# Designing a minibinder against cellular retinoic acid-binding protein 1

An arginine on a loop gives a distinctive positive charge to this site on bovine cellular retinoic acid-binding protein 1, which also takes in a hydrophobic helical patch and several strands. The binder is an 87-residue minibinder that meets the site with its second and fourth helices and a loop. All structures here are computed models, and the binding outcomes are predicted from them, not measured.

Target sequence: PNFAGTWKMRSSENFDELLKALGVNAMLRKVAVAAASKPHVEIRQDGDQFYIKTSTTVRTTEINFKVGEGFEEETVDGRKCRSLPTWENENKIHCTQTLLEGDGPKTYWTRELANDELILTFGADDVVCTRIYVRE

Starting binder sequence: MEFKSEKAQRHFDRAMEKLKPYVDEDELDDDAYLVADGVRILLGLRSGDEYVPFSFDSDEEMEEFLNSLSDELFNEALDEVLEILFN

Co-folded model of the target and the binder:
């Protein structure tokens, strides 16, 4: 599967419910939903090795990982975690997350290629936020 | 809440002042804390962060954040947060 390319977010659904499941205060959730942007994402892929760069006009973030090997990142609400990405099928990566400190809802993400779209999900317990990206 | 930085204190006091029409006097300090966190979230997400912490880890972290903002930027972001929350 070829995740590589430049992607732009087209939609984001259920973000408020995801934040609620994460325990985010109602005031802060209103602000977060109102402030959400549509970043551009560059993905480079070499086999199981991924580099994902998310860019806006003012900030760039980057992650590097190899599917099957753990790495450190943050949950959607900013808590440090250890992530373990695995191939769920030939077109979908499922990534489990374990908090480095403390307790909280079980979180995960997926990245899937379908119909020339990149589908990103963020999960917290049984709540799923879905973001759809299209190629630029 | 009390800060060593005069700028951070000015920002926090302004948040408390702006909140007075909306919240009880005995909750001003706690709600100003949440509004300051809201300012951080607003500015972070509008700059394109996909992940933004939803609490400060310490009073020192909050002070450093508040101190990093000009009066103009803080006041504009504060007004936006309050508009989102109450209007």
């Amino acid at each position: 599967p070829n995740f590589a390319g430049t992607w732009k977010m087209r939609s984001s659904e259920n973000f408020d419910e995801l934040l609620k499941a994460l325990g985010v205060n109602a005031m802060l959730r209103k602000v977060a939903v109102a402030a959400a942007s549509k970043p551009h994402v560059e993905i480079r892929q070499d086999g199981d090795q991924f580099y994902i760069k998310t860019s806006t006009t003012v900030r760039t973030t980057e992650i590097n990982f190899k599917v099957g090997e753990g790495f450190e990142e943050e949950t959607v609400d900013g808590r440090k975690c250890r992530s373990l990405p695995t191939w769920e099928n030939e077109n979908k990566i499922h990534c489990t997350q374990t908090l480095l400190e403390g307790d909280g809802p079980k979180t995960y993400w997926t990245r899937e290629l379908a119909n020339d779209e990149l589908i990103l999900t963020f999960g917290a317990d049984d709540v799923v936020c879905t973001r759809i990206y299209v190629r630029e | 809440m009390e800060f060593k930085s005069e700028k951070a204190q000015r920002h926090f006091d302004r948040a408390m002042e702006k909140l007075k029409p909306y919240v009880d006097e005995d909750e001003l300090d706690d709600d100003a804390y949440l509004v300051a966190d809201g300012v951080r979230i607003l500015l972070g997400l509008r700059s394109g962060d996909e992940y933004v912490p939803f609490s400060f880890d310490s009073d020192e972290e909050m002070e450093e954040f508040l101190n990093s903002l000009s009066d103009e930027l803080f006041n504009e972001a504060l007004d936006e947060v309050l508009e989102i929350l109450f209007n």

Each variant makes substitutions in the working design, meaning the best binder so far, and is compared with it.

1. The first variant makes I to F at position 41 and F to L at position 54. Binder I41 rests on target L28 and A32, and F54 on target L19, V24, A32 and D77. The pair is predicted to weaken binding greatly and is dropped. No reliable pose emerges; crowding at 41 and lost aromatic packing at 54 are both plausible causes.

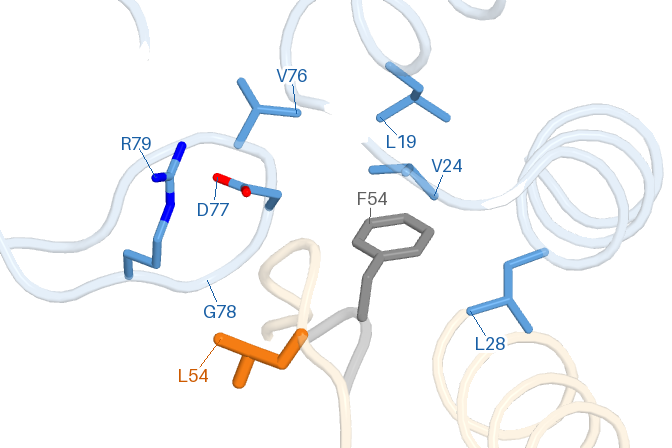
F to L at position 54, laid onto the earlier pose near target L19, V24 and D77, with the old side chain gray, the new one orange and target residues blue. Only one of the repeated predictions is pictured each time, with dashes for its possible hydrogen bonds; the discussion ignores those that don't recur across predictions.

2. E to A at position 50 comes with F to D at position 86. Binder E50 touches target T54 and hydrogen-bonds to Y133, while F86 lies against target M27. This is predicted to weaken binding, so the starting design stays. The pose is uncertain, and the cost may come from the missing carboxylate, the new charge beside methionine, or both.

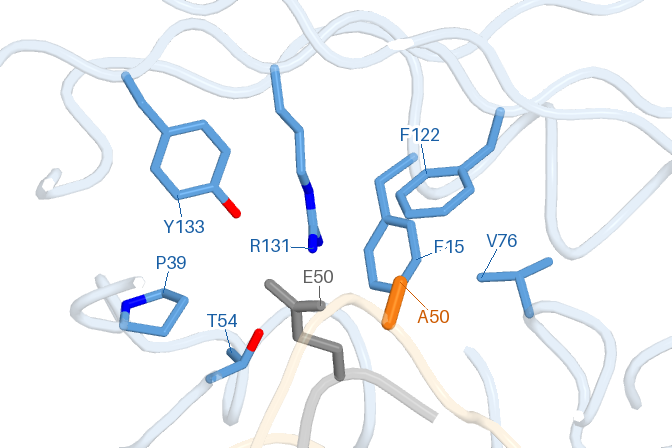
E to A at position 50, with target T54, R131 and Y133.

3. The substitutions are S to N at position 47 and I to W at position 84. Binder S47 touches target V58 and hydrogen-bonds through its backbone to T56; I84 covers target K30, V31 and A34. Predicted binding weakens sharply, and neither is kept. The binder cannot be placed with confidence, perhaps because one or both larger side chains do not fit.

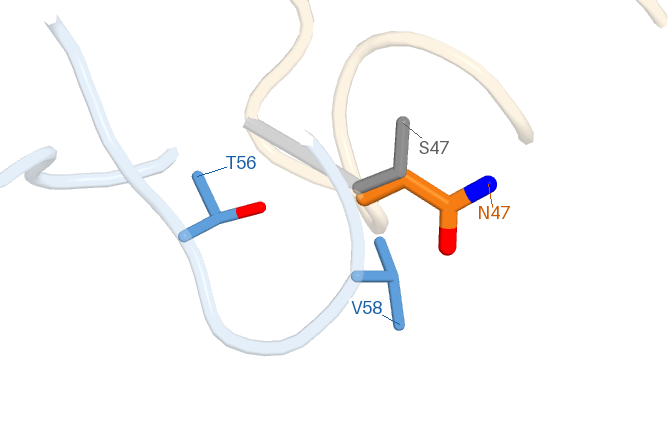
S to N at position 47, laid onto the earlier pose beside target T56 and V58.

4. This variant combines I to K at position 41 with V to S at position 52. Binder I41 contacts target L28 and A32, whereas V52 only grazes target V76, D77 and G78. It is predicted to weaken binding greatly and is set aside. There is no dependable pose, though burying lysine against a hydrophobic helix is a likely penalty.

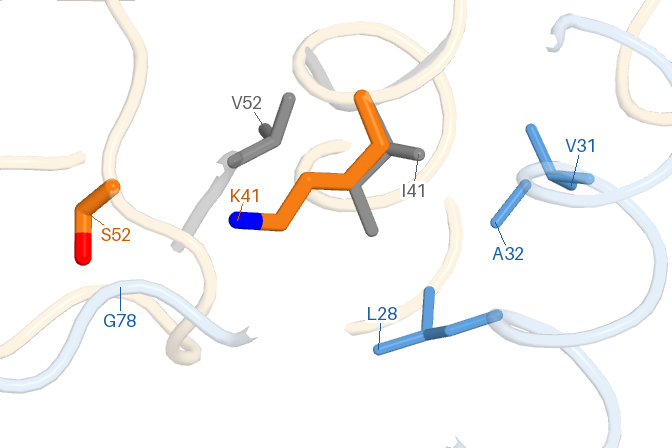
I to K at position 41 and V to S at position 52, laid onto the earlier pose with target L28, V31, A32 and G78.

5. E to R at position 50 reverses the charge of the binder residue that meets target T54 and Y133. The substitution is predicted to weaken binding and is not retained. With the pose unresolved, repulsion from nearby target R131 is only a possible explanation.

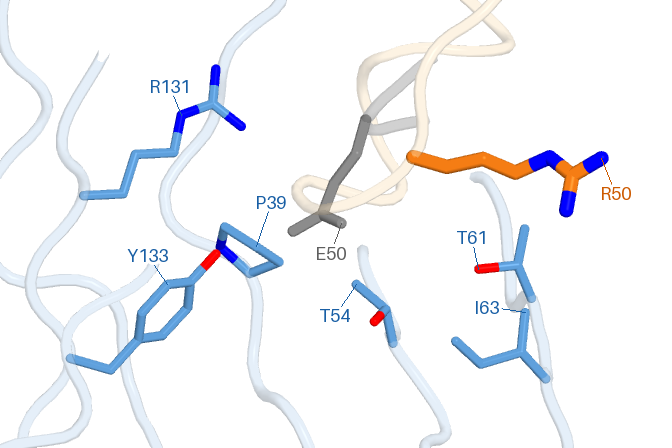
E to R at position 50, with target T54, R131 and Y133.

6. R to Q at position 46 replaces a binder arginine lying against target A35. It is predicted to strengthen binding and enters the working design. Glutamine keeps that contact. Binder E50 gains packing on target V41 and a backbone hydrogen bond to R131, and binder F65 reaches target V58. A shorter, neutral side chain may let the binder settle better into an arginine-bearing site.

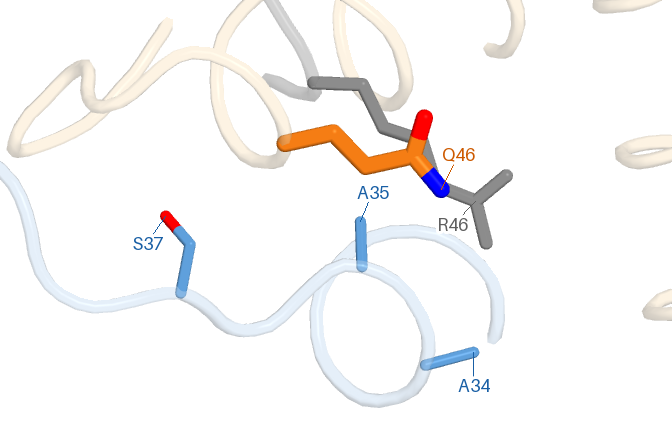
R to Q at position 46, with target A34, A35 and S37.

7. I to L at position 41 is paired with V to M at position 81. Binder I41 sits on target L28 and A32, and V81 on target V31. The prediction is much weaker binding, and both are discarded. L41 adds target V31 to its contacts and M81 still touches it, but binder L43, Q46 and S47 lose their packing on target V58, A35 and T56, respectively. The reshaped side chains may shift the end of helix 2.

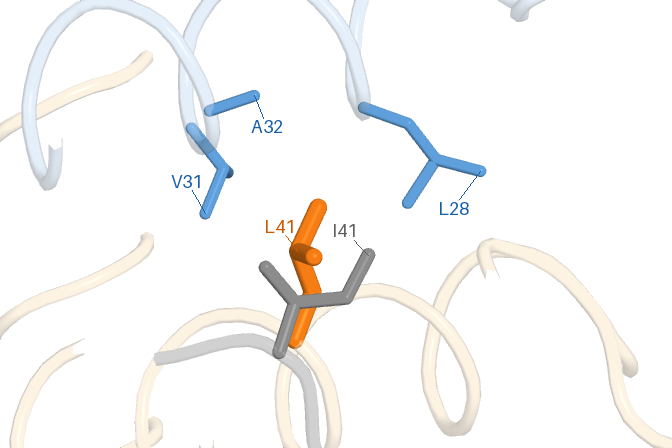
I to L at position 41 near target L28, V31 and A32, with the old binder laid onto the new pose.

8. Four substitutions come together: L to N at position 42, L to M at position 45, S to A at position 47 and Y to N at position 51. Binder L42 touches target V31 and A35; L45, target A32, A35 and S37; S47, target T56 and T57; and Y51, target R59, V76 and F122. The set is predicted to strengthen binding and is carried forward. N42 makes little contact, but M45 extends to target F15 and A36 and adds a backbone-to-backbone hydrogen bond with S37. A47 meets target R59, and N51 hydrogen-bonds to the backbone of target E74 and T75. Methionine's flexible reach and asparagine's amide may both help, though neither is tested alone.

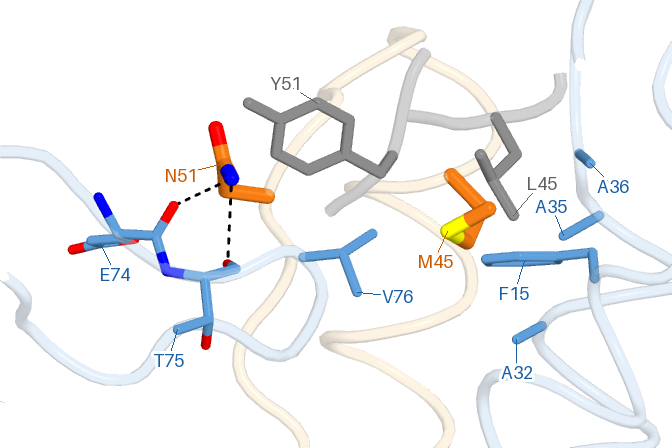
L to M at position 45 and Y to N at position 51, with target F15, A36, E74 and T75.

9. This variant makes N to I at position 42, Q to V at position 46, D to A at position 49 and V to L at position 81. Binder N42 skims target V31 and A35, Q46 hydrogen-bonds through its backbone to target A35 and S37, D49 forms a salt bridge with target R59, and V81 touches target V31. Predicted binding weakens, leaving the working design unchanged. I42 and L81 both contact target V31, but V46 has no stable partner and A49 hardly any contact. The lost polar interactions probably outweigh the added packing.

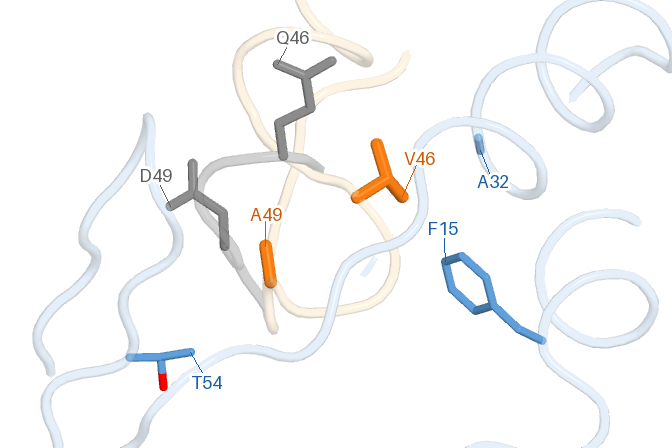
Q to V at position 46 and D to A at position 49 with target F15, A32 and T54, the old binder laid onto the new pose.

10. D to E at position 37 accompanies D to E at position 59. Binder D37 leans on target L28, while binder D59, in helix 3, has no persistent target contact. The pair is predicted to strengthen binding, and both are kept. E37 still touches target L28 and E59 still lacks a partner, so the contacts do not explain the gain.

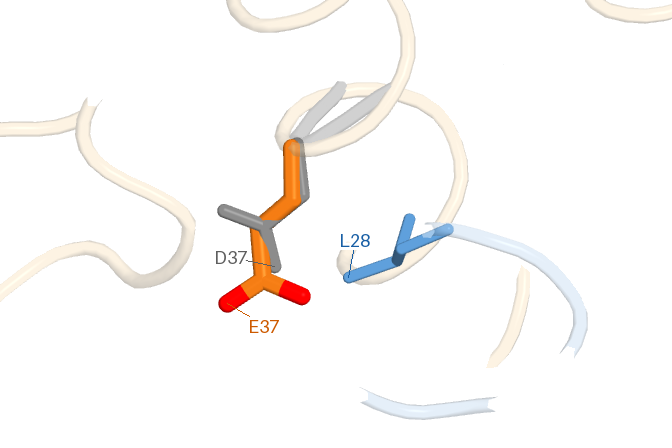
D to E at position 37, beside target L28.

11. P to G at position 53 alters a binder loop residue that only brushes target D77 and G78. It is predicted to weaken binding severely, so proline stays. No trustworthy pose results. Proline restricts the backbone and glycine frees it, suggesting that P53 matters by holding the loop in shape.

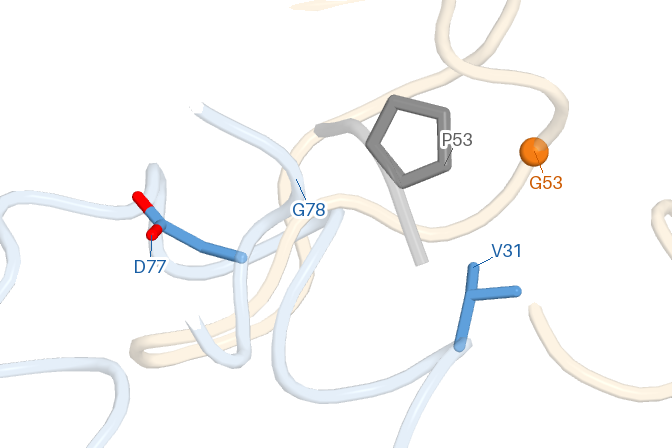
P to G at position 53, laid onto the earlier pose near target D77 and G78.

12. I to V at position 41 comes with D to P at position 49. Binder I41 now touches target L28, V31 and A32, and D49 pairs with target R59. The variant is predicted to strengthen binding greatly and becomes the working design. V41 keeps target V31 and A32, while P49 nestles against target S37, P39 and R131, hydrogen-bonding through its backbone to R131. The backbones of binder G48 and E50 now bond to target R59. E50 also gains target F122 but loses a salt bridge to R111, and Q46 loses its bond to target A35. Proline may set the loop in a shape that suits R59 and R131, although valine's share cannot be separated.

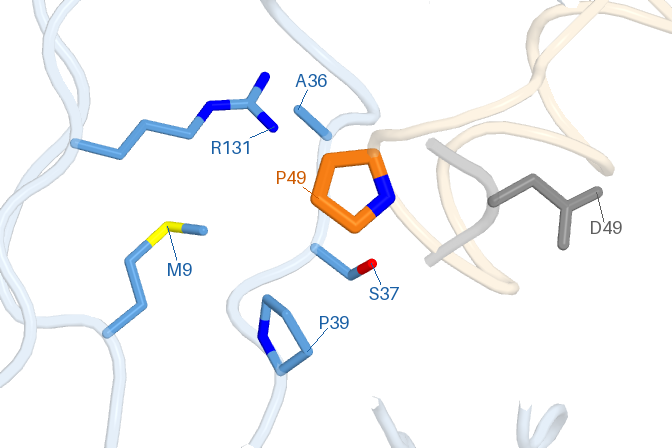
D to P at position 49 near target S37, P39 and R131, with the old binder laid onto the new pose.

13. P to V at position 49 replaces the binder residue lying against target S37, P39 and R131. Alone, it is predicted to weaken binding greatly, and proline is retained. V49 touches target R59 and T61 instead. Binder G48 and E50 lose their backbone bonds to target R59, and E50 trades its salt bridge with target R131 for interactions with R111 and Y133. This points to a role for proline's geometry that a similarly sized hydrophobic residue cannot fill.

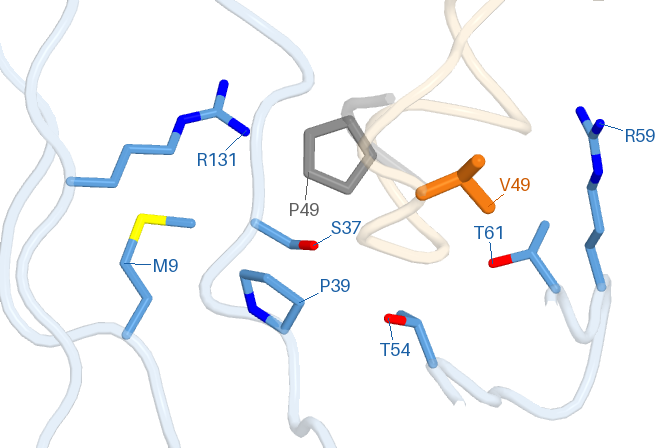
P to V at position 49, with target S37, P39, R59, T61 and R131.

14. The substitutions are L to V at position 34, N to S at position 42, N to H at position 51 and F to I at position 54. Binder L34 touches target M27, N42 grazes target V31 and A35, N51 bonds to the backbone of target E74, T75 and V76, and F54 contacts target L19, V24, L28, A32 and D77. Much weaker binding is predicted, and none is adopted. V34 and S42 behave as their predecessors do, but H51 loses the hydrogen bonds and I54 reaches only target V24 and D77. The loop substitutions seem the likelier causes.

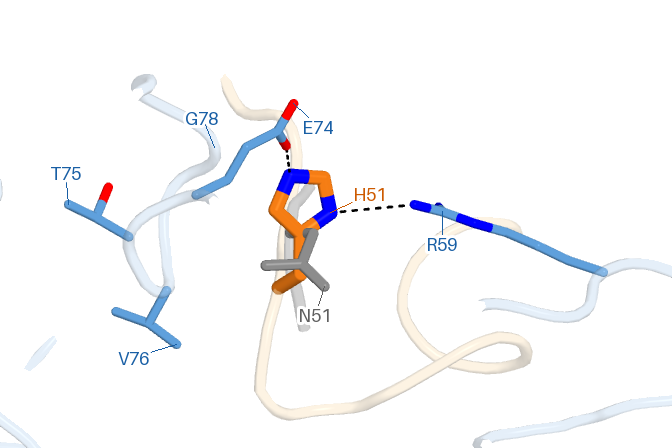
N to H at position 51, with target E74, T75 and V76.

15. P to D at position 49 and N to Y at position 51 restore two starting residues. Binder P49 meets target S37, P39 and R131, and N51 the target backbone from E74 to V76. The pair is predicted to weaken binding sharply and is dropped. D49 regains its salt bridge with target R59, and Y51 lies on target E74, T75, V76 and F122. These apparently fail to repay the lost hydrogen bonds, including those from binder G48 and E50 to target R59.

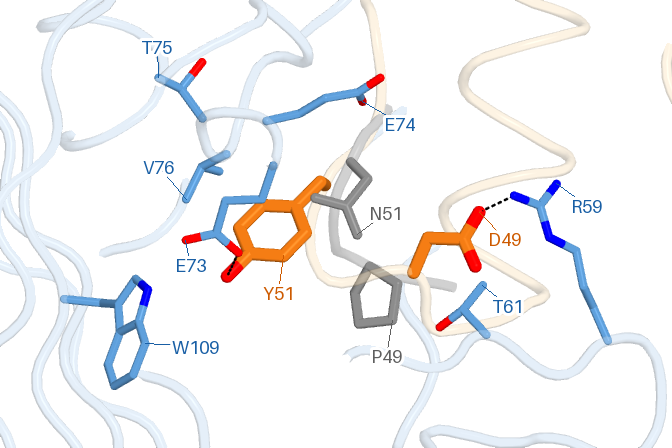
N to Y at position 51 and P to D at position 49, with target R59, E74, T75 and V76.

16. P to V at position 49 is combined with E to A at position 50. Binder P49 rests on target S37, P39 and R131; E50 forms a salt bridge with target R131, touches F122 and bonds through its backbone to R59. Predicted binding weakens greatly, so the working design stands. V49 touches target T61, A50 makes scant contact, and binder N51 loses its bond to target V76. The loop probably loses both its shape and a charged anchor.

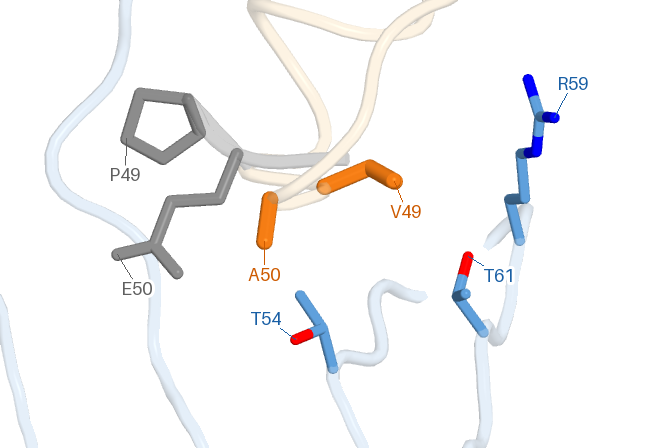
P to V at position 49 and E to A at position 50 near target T54, R59 and T61, with the old binder laid onto the new pose.

17. This variant makes Q to N at position 46, A to Q at position 47, P to Q at position 49 and E to V at position 50. Binder Q46 bonds to target S37, A47 meets target T56, V58 and R59, and P49 and E50 together engage target S37, P39, R59, F122 and R131. The set is predicted to weaken binding severely and is discarded. No convincing pose is found; disruption of the turn out of helix 2 is plausible, but no one substitution can be blamed.

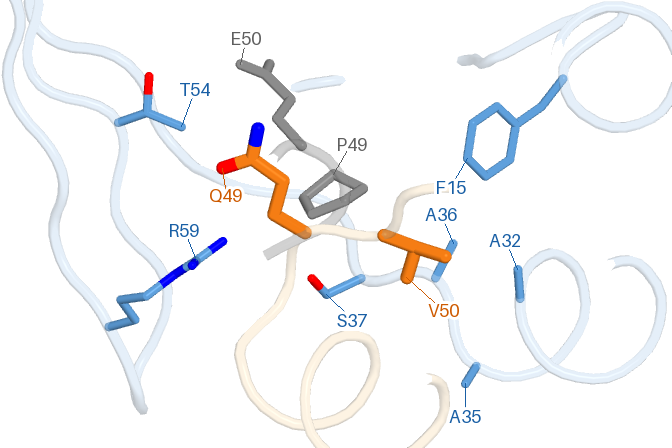
P to Q at position 49 and E to V at position 50, laid onto the earlier pose with target S37, T54 and R59.

18. V to L at position 41 joins L to K at position 85. Binder V41 contacts target V31 and A32, and L85 target M27 and V31. Together they are predicted to weaken binding greatly, and neither is kept. L41 adds target L28, K85 loses target V31, and binder P49 and E50 lose backbone bonds to target R131 and R59, respectively. As in variant 7, leucine may disturb the seating of helix 2, though lysine could also be responsible.

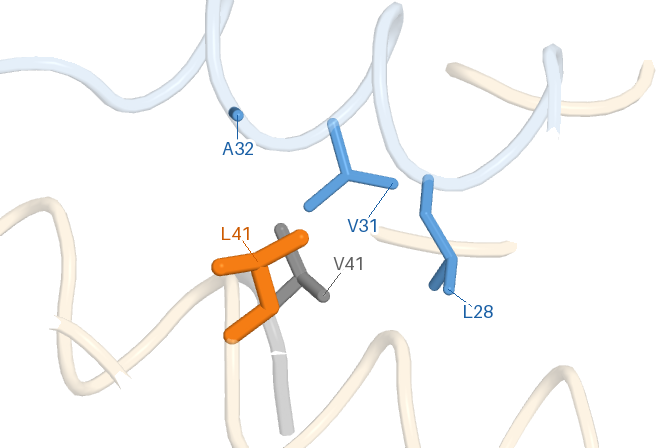
V to L at position 41, with target L28, V31 and A32.

19. P to N at position 49 comes with I to K at position 84. Binder P49 touches target S37, P39 and R131, and I84 target K30, V31 and A34. Binding is predicted to weaken sharply, and the variant is set aside. N49 moves to target R59, K84 exchanges target K30 for A35, and binder G48 loses its bond to target R59. A looser loop and a charge on the hydrophobic patch may each contribute.

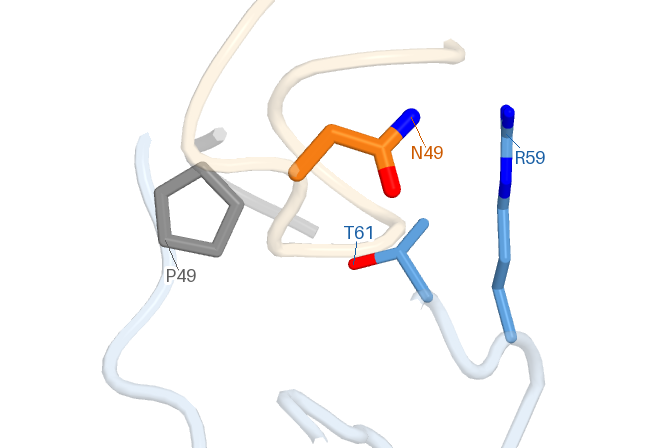
P to N at position 49 near target R59 and T61, with the old binder laid onto the new pose.

The best design overall is variant 12, which also carries the substitutions of variants 6, 8 and 10 and is predicted to bind far more strongly than the starting design.

Final binder sequence: MEFKSEKAQRHFDRAMEKLKPYVDEDELDDDAYLVAEGVRVNLGMQAGPENVPFSFDSEEEMEEFLNSLSDELFNEALDEVLEILFN

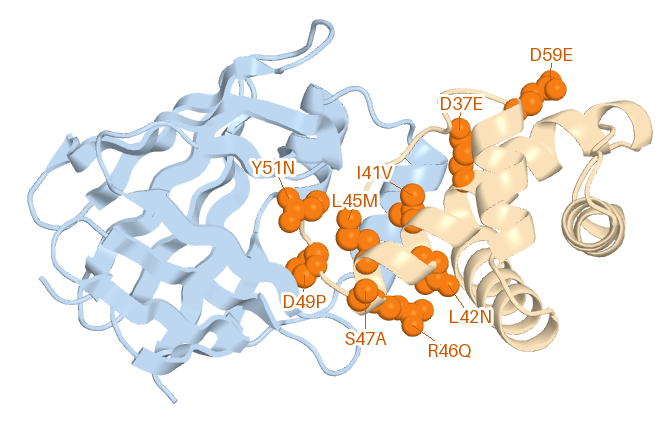
The final complex, with the target pale blue, the binder pale orange and side chains that differ from the start as orange spheres.

Against the target helix from M27 to A35, the predictions favor aliphatic side chains: binder L34, V41, V81, I84 and L85, with E37 alongside target L28. Flexible M45 reaches target F15, and aromatic F54 spans target L19, V24, L28 and A32. Neutral glutamine is preferred to arginine at binder position 46, and small A47 fits against target V58 and R59.

In the binder loop, the predictions favor proline at 49 and 53, probably for the shape they impose. Glutamate at 50 pairs with target R131, the backbones of G48 and E50 engage target R59, and asparagine at 51 bonds to the target backbone from E74 to V76. Single substitutions argue against valine at binder position 49, arginine at 50 and glycine at 53. Combined variants argue, less directly, against phenylalanine, leucine or lysine at 41, aliphatic residues at 54, aromatic residues at 51, and lysine at 84 or 85. Above all, the predictions disfavor extra local packing that comes at the cost of the loop's hydrogen bonds.